Tuning a minibinder against a Campylobacter WG repeat protein

The target is a WG repeat-containing protein from Campylobacter coli, or possibly one domain of it.

Target sequence: MAPALLNGKIGFIDKSGKIIAKPEFDDVGDFREGLARVKLNGKWGFIDKSGEFAIKPKFDSGEYFSEGLAAVELNGKIGFIDKSGEFAIKPEFDDVWSFSEELAAVKLNGKWGFIDKSGEFTIKPEFDYVWDFREGLAKVELNGKIGFIDKSGKIIAKP

Starting binder: MSEELREILEELERAVRYAKEKGLTIPEAVDELAEIFERAAEVADEAEVRRRFYEVFKKVGYSERTAKRRVYDAASPATDKEIREVKRAAGL

This is the structural model for those sequences.
């Protein structure tokens, strides 16, 4: 399935050129974990590979699914939904990163930390910036200094 | 925009589209994005490179939020090499 543009609207076609979703969307993302984020009339929802809404448009922003969850924005706050569109993690954060290695970076009150898939902080929001976990470590910044932490928040290399 | 920068941005777009098609996460691709950023910054002002990278990420379908973050990570990466060096120094 590939996006197809007509008159500033986006739809989807299959390999043979058959229209799977009519060009109605203002914006689209790629399929990730069987769903693609789509924007219709200013709101984000998600379609499946048949072009049908799995999650009807209602969010102010939406991210691709990663590790079974997608970040979505509702009323200026960000939470995470499952593939049915139910919040697994309520919209409480100022900014978030997609789940990677079972953790997601989240920003709360100007600071970054990490949560697990239940929404509980594994690393309290104390950093000015964080990078994604890679091979069990994440680069972090605090007070202009770079450090590295493990998934429990233990400092491995200090700024 | 210089021809050199334009060619680098076309390379960026192809790399990002390939990574998305293959389902690669951005952490899995960060080293390549950082290398592309470094080459772009050799031929153009960093502020322009950041703006152009943002435009490419948006063009390929990232949200505004993700595109801004991806620009930051490309300009200030946590590379695989750096992670391995820290692990080795810490005895991990």
């Amino acid at each position: 399935m590939a996006p197809a543009l007509l008159n500033g609207k986006i739809g989807f076609i299959d390999k043979s050129g058959k229209i799977i979703a009519k060009p109605e969307f203002d914006d689209v993302g790629d399929f990730r974990e069987g769903l693609a984020r789509v924007k219709l009339n200013g709101k984000w929802g998600f379609i499946d590979k048949s072009g049908e809404f799995a999650i009807k448009p209602k969010f102010d922003s939406g991210e691709y699914f990663s590790e079974g969850l997608a970040a979505v924005e509702l009323n200026g706050k960000i939470g995470f939904i499952d593939k049915s569109g139910e919040f697994a993690i309520k919209p409480e954060f100022d900014d978030v990163w997609s789940f990677s290695e079972e953790l997601a970076a989240v920003k709360l009150n100007g600071k970054w930390g990490f949560i697990d898939k239940s929404g509980e902080f594994t690393i309290k929001p104390e950093f000015d910036y964080v990078w994604d976990f890679r091979e069990g470590l994440a680069k972090v910044e605090l007070n202009g200094k770079i450090g590295f932490i493990d998934k429990s928040g233990k400092i491995i290399a200090k700024p | 925009m210089s021809e050199e920068l334009r060619e680098i941005l076309e390379e960026l777009e192809r790399a990002v589209r390939y990574a998305k098609e293959k389902g690669l996460t951005i952490p899995e691709a960060v080293d390549e994005l950082a290398e592309i950023f470094e080459r772009a910054a050799e031929v153009a002002d960093e502020a322009e490179v950041r703006r152009r990278f943002y435009e490419v990420f948006k063009k390929v379908g990232y949200s505004e939020r993700t595109a801004k973050r991806r620009v930051y990570d490309a300009a200030s990466p946590a590379t695989d090499k750096e992670i391995r060096e820290v692990k080795r120094a810490a005895g991990l």

All structures and binding outcomes here come from computation, and none has been measured.

What does Asp73Glu + Ser76Tyr do to the starting binder? Result: a predicted gain, and this design becomes the baseline. Glu73, in the binder's fourth helix, keeps the hydrogen bond to target Tyr129 and now also rests against target Tyr129 and Trp131. Loop residue 76 bonds to target Trp131 through its backbone, whether serine or tyrosine. Glutamate's extra carbon may help it reach the aromatic rings, though the two mutations cannot be separated.

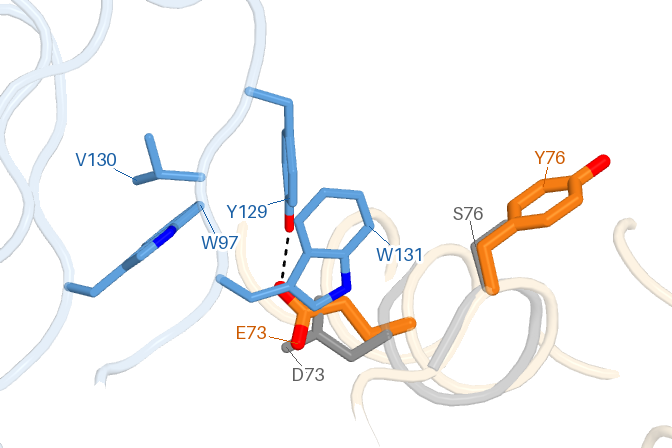
Asp73Glu + Ser76Tyr near target Tyr129 and Trp131, with old side chains in gray, new ones in orange and target residues in blue. Dashes in these pictures mark polar contacts in a single prediction; the text goes by what most predictions agree on, which may be fewer bonds.

How does Ala78Tyr + Val86Ala compare? Result: predicted binding is about the same, so the baseline stays. In the binder's loop, Ala78 packs against target Trp131 and Lys139. Tyrosine extends that to target Arg134, Leu137, Ala138 and Phe148, and hydrogen-bonds to the Leu137 backbone. In the fifth helix, Ala86 holds on to target Phe148 but loses Leu137, which may offset the ring's contribution.

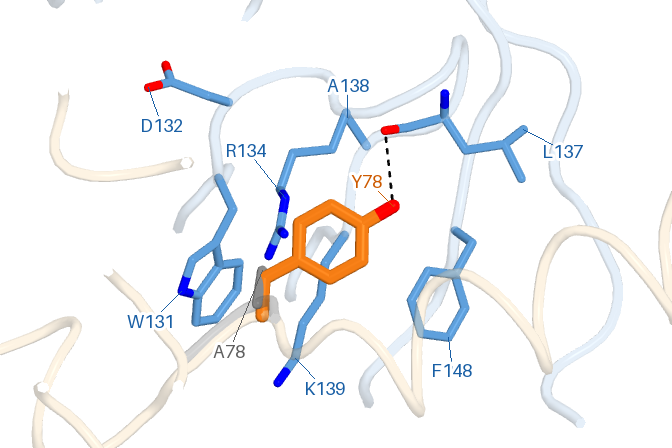
Ala78Tyr among target Trp131, Arg134, Leu137, Lys139 and Phe148.

What about Leu24Ala + Arg69Glu? Result: a poorer predicted binder, which is set aside. The binder's Arg69, in the fourth helix, lies against target Trp97 and forms a salt bridge with target Asp132. Glutamate loses both, and in a shifted pose it pairs with target Lys107 but sits near the negative Asp95. Loop residue 24 only grazes the target either way, making the charge reversal the likelier cause.

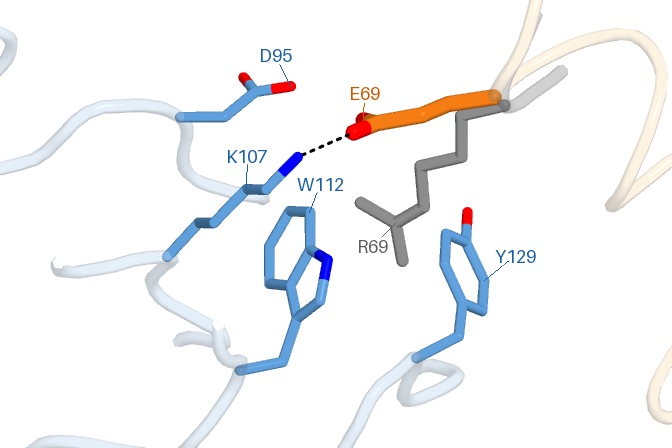
Arg69Glu near target Asp95, Lys107 and Tyr129, with the old binder laid onto the new pose.

How does Pro27Asn + Arg69Met + Ile83Phe fare? Result: a large predicted loss, and the baseline stands. No reliable pose emerges, so only the old contacts offer clues. The binder's Pro27, in the second helix, sat against target Asp132 and Arg134, and its Ile83, in the fifth, against target Arg134, Leu137 and Phe148. Phenylalanine might crowd that spot, and methionine cannot replace the salt bridge at 69.

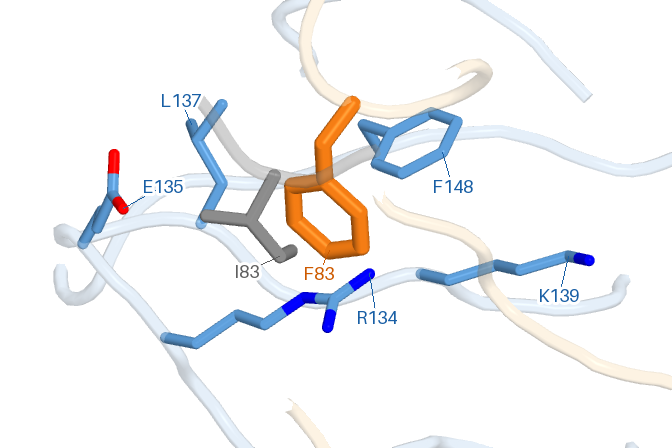
Ile83Phe near target Arg134, Leu137 and Phe148.

What happens with Arg65Tyr + Arg69Gln? Result: a much poorer predicted binder, again with no trustworthy pose, and neither mutation is kept. In the baseline, the binder's Arg65 forms salt bridges with target Glu63 and Asp95 and hydrogen-bonds to the target's Val96 backbone. Changing it along with Arg69 strips two positive charges from a helix facing acidic residues, plausibly removing its anchor.

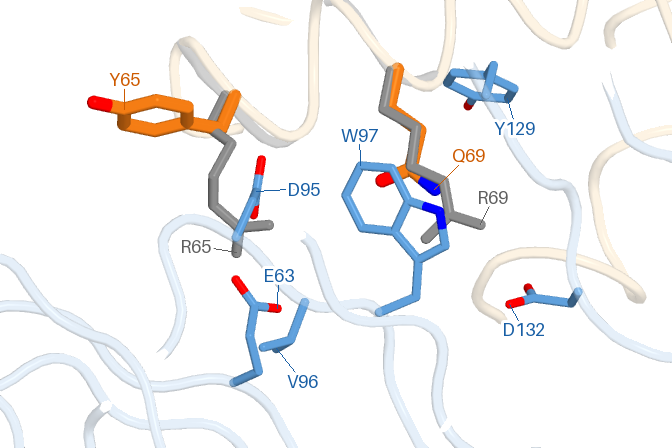
Arg65Tyr + Arg69Gln near target Glu63, Asp95, Trp97 and Asp132, with the variant laid onto the earlier design's pose.

Where does Pro27Leu + Thr66Ile + Ala78Phe land? Result: level with the baseline in predicted binding, so nothing carries forward. In the fourth helix, Thr66 only brushed target Glu63, whereas isoleucine packs against target Glu63 and Trp97. Phe78 covers the same surface as tyrosine did, without the bond to the target's Leu137 backbone. These additions may be balanced by Leu27 loosening its hold on target Asp132 and Arg134, and by binder Ile83 leaving target Phe148.

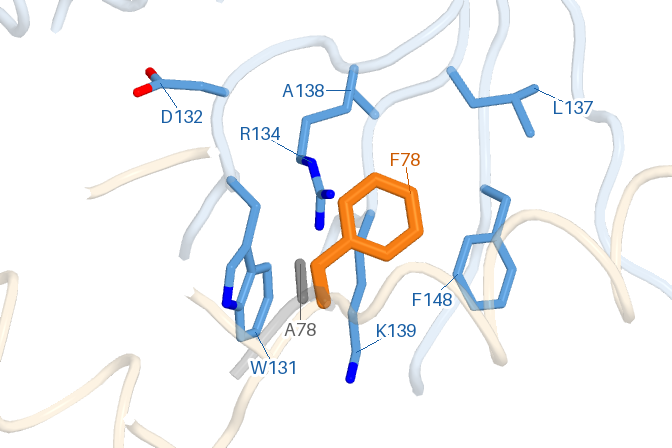
Ala78Phe among target Trp131, Arg134, Leu137, Lys139 and Phe148.

What comes of Tyr72Asn + Lys81Glu + Val86Leu? Result: a predicted loss, leaving the baseline in place. The binder's Tyr72, in the fourth helix, packs against target Tyr129 and Trp131 and hydrogen-bonds to target Glu141, while the small asparagine merely skims Tyr129. Residue 81 makes no lasting contact in either form, and Leu86 adds one with target Ile156. The missing ring is the most likely culprit.

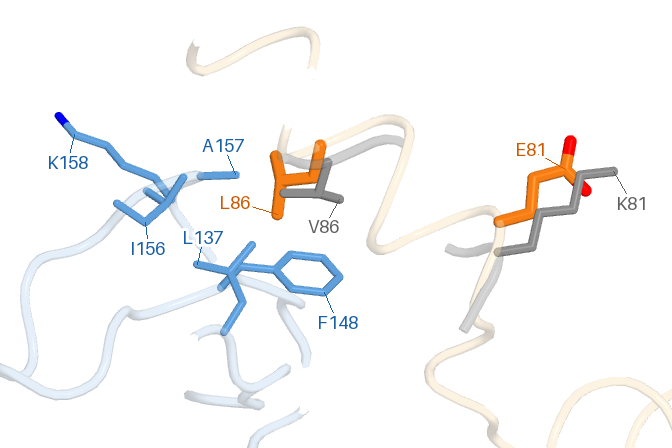
Val86Leu and Lys81Glu, shown with target Leu137, Phe148 and Ile156.

How about Leu24Phe + Pro27Asn + Arg69Lys? Result: no real predicted change, and the baseline holds. Lys69 does what arginine did, lying against target Trp97 and pairing with target Asp132. Phe24 still only grazes target Arg32, and Asn27 keeps target Arg134 but not Asp132. A long, positive side chain seems to be what position 69 needs. Asn27 is tolerated here, so it probably does not explain the earlier collapse by itself.

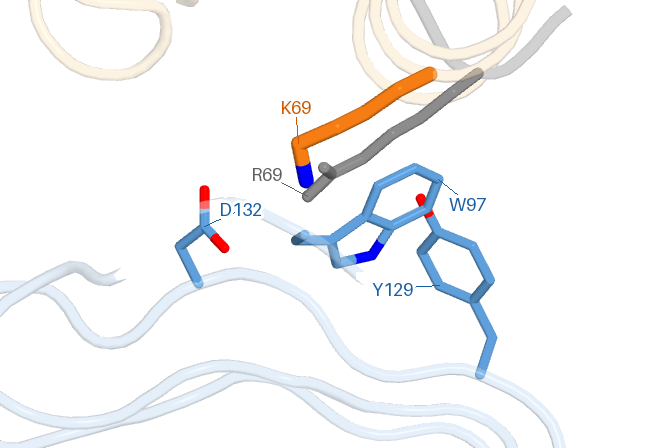
Arg69Lys beside target Trp97, Tyr129 and Asp132.

What is the effect of Asp31Gln + Arg69Tyr + Arg84Tyr? Result: a far poorer predicted binder, which is dropped. Tyr69 still packs against target Trp97 but cannot form the salt bridge to target Asp132, and binder Glu73 loses its hydrogen bond to target Tyr129. Binder residues 31 and 84 give up only faint contacts, with target Arg134 and Glu135 respectively. This suggests that packing at 69 is no substitute for charge.

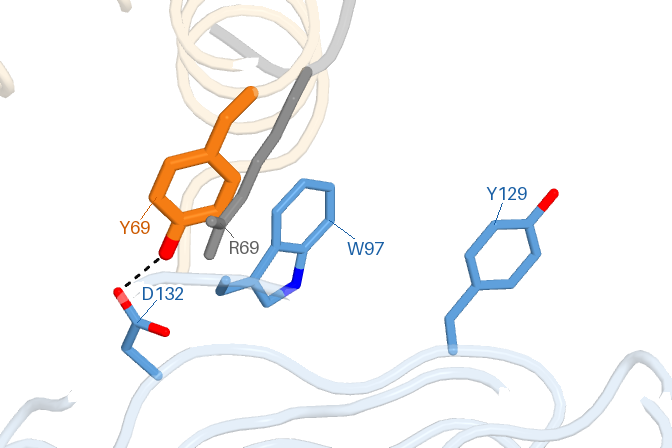
Arg69Tyr beside target Trp97, Tyr129 and Asp132.

What does Ala78Leu + Ile83Pro bring? Result: a large predicted loss, so the baseline is unchanged. The pose shifts, and Leu78 has no stable contact, losing even alanine's backbone bond to target Arg134. Pro83 only brushes target Arg134 and Leu137, where isoleucine packed against both and Phe148. Proline lacks the backbone hydrogen a helix relies on, so it may distort the fifth helix and displace the loop before it.

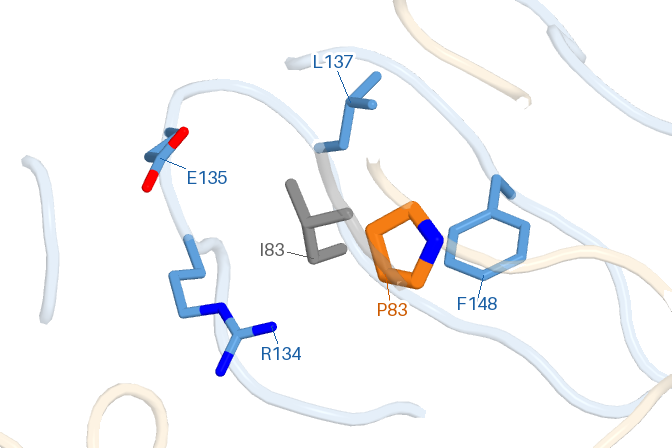
Ile83Pro near target Arg134, Leu137 and Phe148.

Does Arg6Lys + Lys20Arg make a difference? Result: predicted binding is essentially unchanged, and neither is adopted. Both positions are in the binder's first helix, where residue 6 has no regular contact with the target. Arg20, like lysine, pairs with target Asp27 while sitting near the positive target Arg37, so the swaps preserve both charge and contacts.

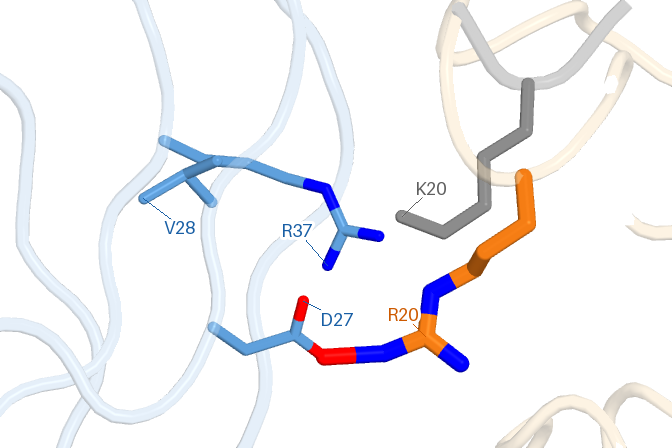
Lys20Arg near target Asp27 and Arg37.

How does Tyr76Phe + Glu82Gln perform? Result: a poorer predicted binder, and the baseline remains. Phe76 keeps the backbone bond to target Trp131. In the fifth helix, Glu82 packed against target Lys139 and Phe148 and formed a salt bridge with Lys139, which the neutral glutamine hardly reaches. As the two side chains are similar in size, the lost charge is the probable explanation.

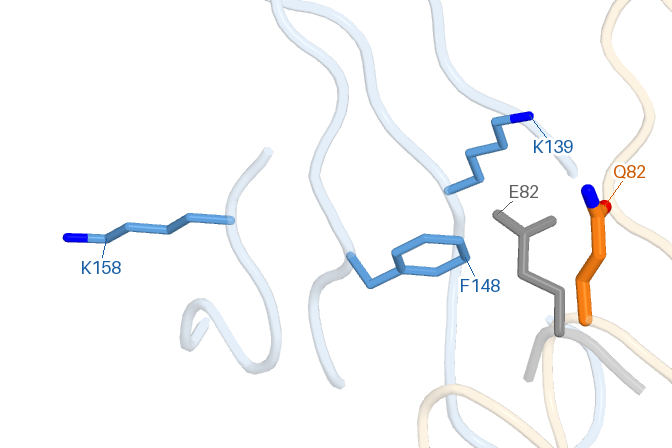
Glu82Gln near target Lys139 and Phe148.

What about Thr66Ile + Ala78Tyr + Ile83Val? Result: a better predicted binder, and all three mutations enter the baseline. Ile66 again packs against target Glu63 and Trp97, and Tyr78 regains its broad contact and its bond to the target's Leu137 backbone. Val83 sits against target Arg134 and Glu135, giving up Leu137 and Phe148, both of which Tyr78 touches. Since Ile66 and Tyr78 each appeared in designs that only tied, the smaller valine may be making room for the ring, though no design isolates it.

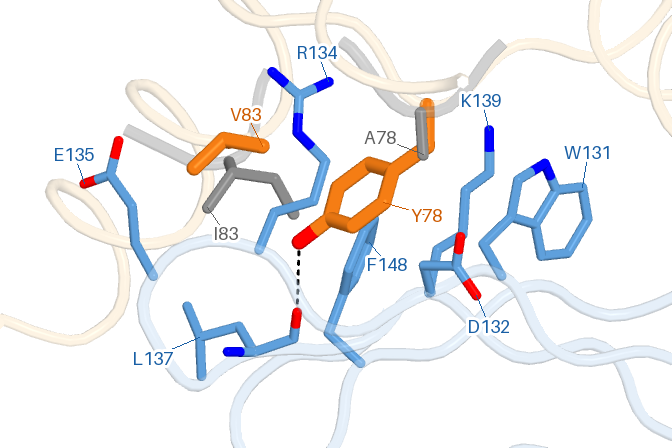
Ala78Tyr and Ile83Val among target Trp131, Arg134, Glu135, Leu137 and Phe148.

What follows from Ile66Ala + Val83Ala + Lys87Phe? Result: a large predicted loss against the new baseline, which stays. Ala66 no longer reaches target Glu63 or Trp97, while Ala83 keeps valine's partners. In the fifth helix, Phe87 still packs against target Leu137 but forfeits lysine's salt bridge to target Glu135. Weakening two separate patches at once may account for the size of the drop.

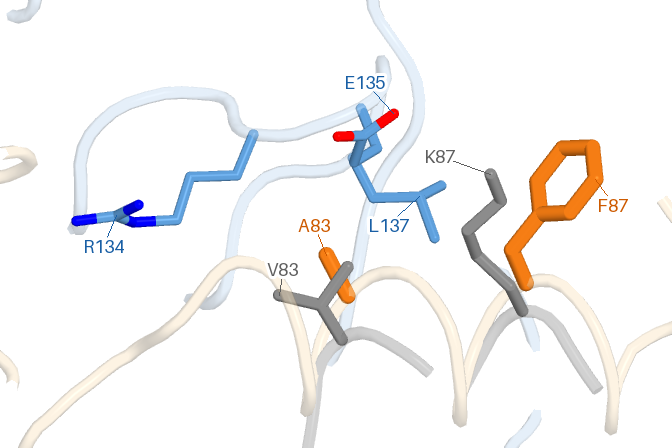
Val83Ala and Lys87Phe near target Arg134, Glu135 and Leu137.

How does Gly23Ala + Pro27Ser turn out? Result: a predicted gain, and the pair joins the baseline. In the loop after the binder's first helix, Gly23 only grazed target Arg32. Alanine packs against target Asp30, Arg32 and Tyr64, and its backbone bonds to Arg32. Ser27 trades proline's packing on target Arg134 for a hydrogen bond, and binder Glu28 gains a salt bridge to target Arg32. Together, the mutations appear to seat this corner more snugly.

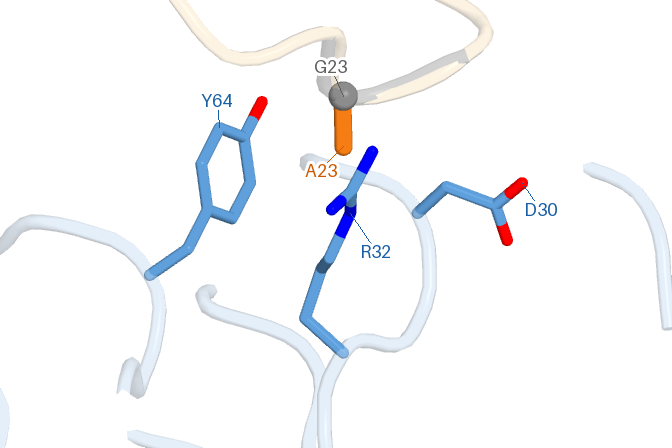
Gly23Ala near target Asp30, Arg32 and Tyr64, with the old binder laid onto the new pose.

What does Glu28Gln + Tyr76Arg do? Result: a poorer predicted binder with a different pose, and it is not kept. Gln28, in the second helix, loses the salt bridge to target Arg32 and only brushes target Pro3. Arg76 loses the backbone bond to target Trp131, pairing with target Asp132 but lying near the positive Arg134. Either change in charge could be responsible.

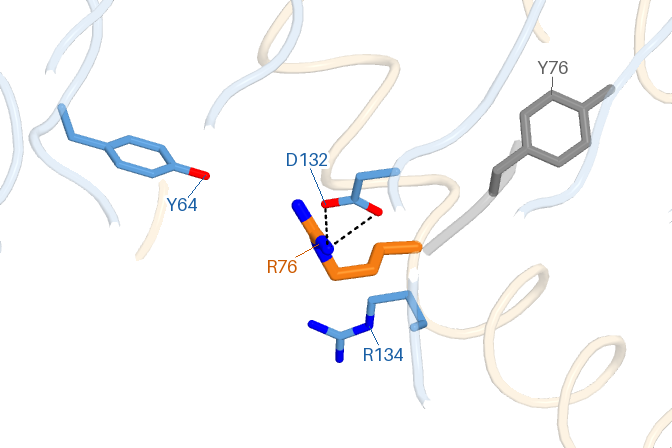
Tyr76Arg near target Asp132 and Arg134, with the old binder laid onto the new pose.

How does Lys20Arg + Val86Ala + Ala89Leu compare? Result: a predicted tie, so the baseline is retained. Arg20 keeps the salt bridge to target Asp27 but comes near target Arg37. Ala86 touches target Leu137 as well as Phe148, and Leu89, previously out of contact, skims target Ile156 and Ala157. The far end of the fifth helix seems fairly forgiving.

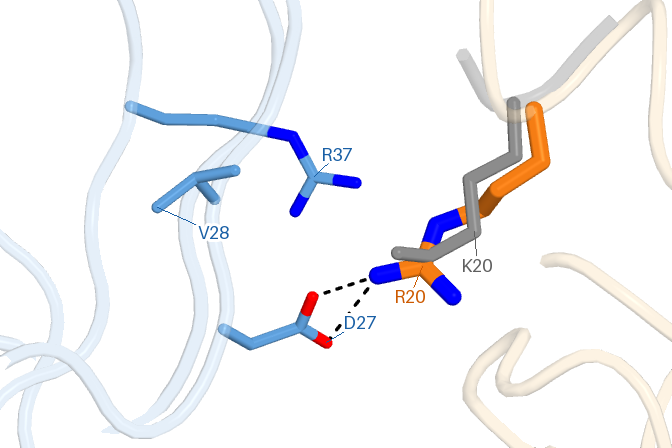
Lys20Arg near target Asp27 and Arg37.

The best design overall carries Gly23Ala + Pro27Ser + Thr66Ile + Asp73Glu + Ser76Tyr + Ala78Tyr + Ile83Val. It is a far better predicted binder than the start, with a confidently modelled interface.

Final binder: MSEELREILEELERAVRYAKEKALTISEAVDELAEIFERAAEVADEAEVRRRFYEVFKKVGYSERIAKRRVYEAAYPYTDKEVREVKRAAGL

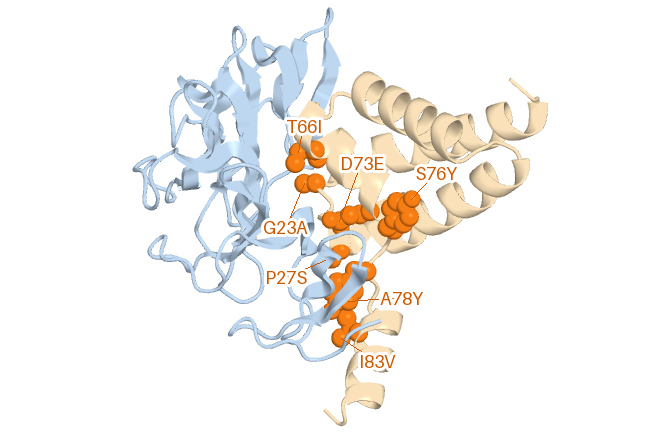
The whole final complex, with the target in pale blue, the binder in pale orange and side chains that differ from the start as orange spheres.

So what does this target want? Because mutations came in groups, each position's role is an inference, but the predictions favor matched charges around an aromatic core. On the binder's fourth helix, they favor Arg65 facing target Glu63 and Asp95, a bulky Ile66, and arginine or lysine at 69 for target Trp97 and Asp132. Tyr72 and Glu73 cover target Tyr129 and Trp131.

In the following loop, the predictions favor keeping the backbone bonds from binder residues 76 and 77 to target Trp131 and Lys139, and placing tyrosine at 78 with the compact Val83 nearby. On the fifth helix, Glu82 answers target Lys139 and Lys87 answers target Glu135. Nearer the binder's N terminus, Ala23 and Glu28 engage target Arg32, and Ser27 bonds to target Arg134.

The changes to avoid are those seen in predicted losses: removing the charge at binder positions 28, 65, 69, 82 or 87, shrinking 66 or 72, putting arginine at 76, and placing proline or possibly phenylalanine at 83.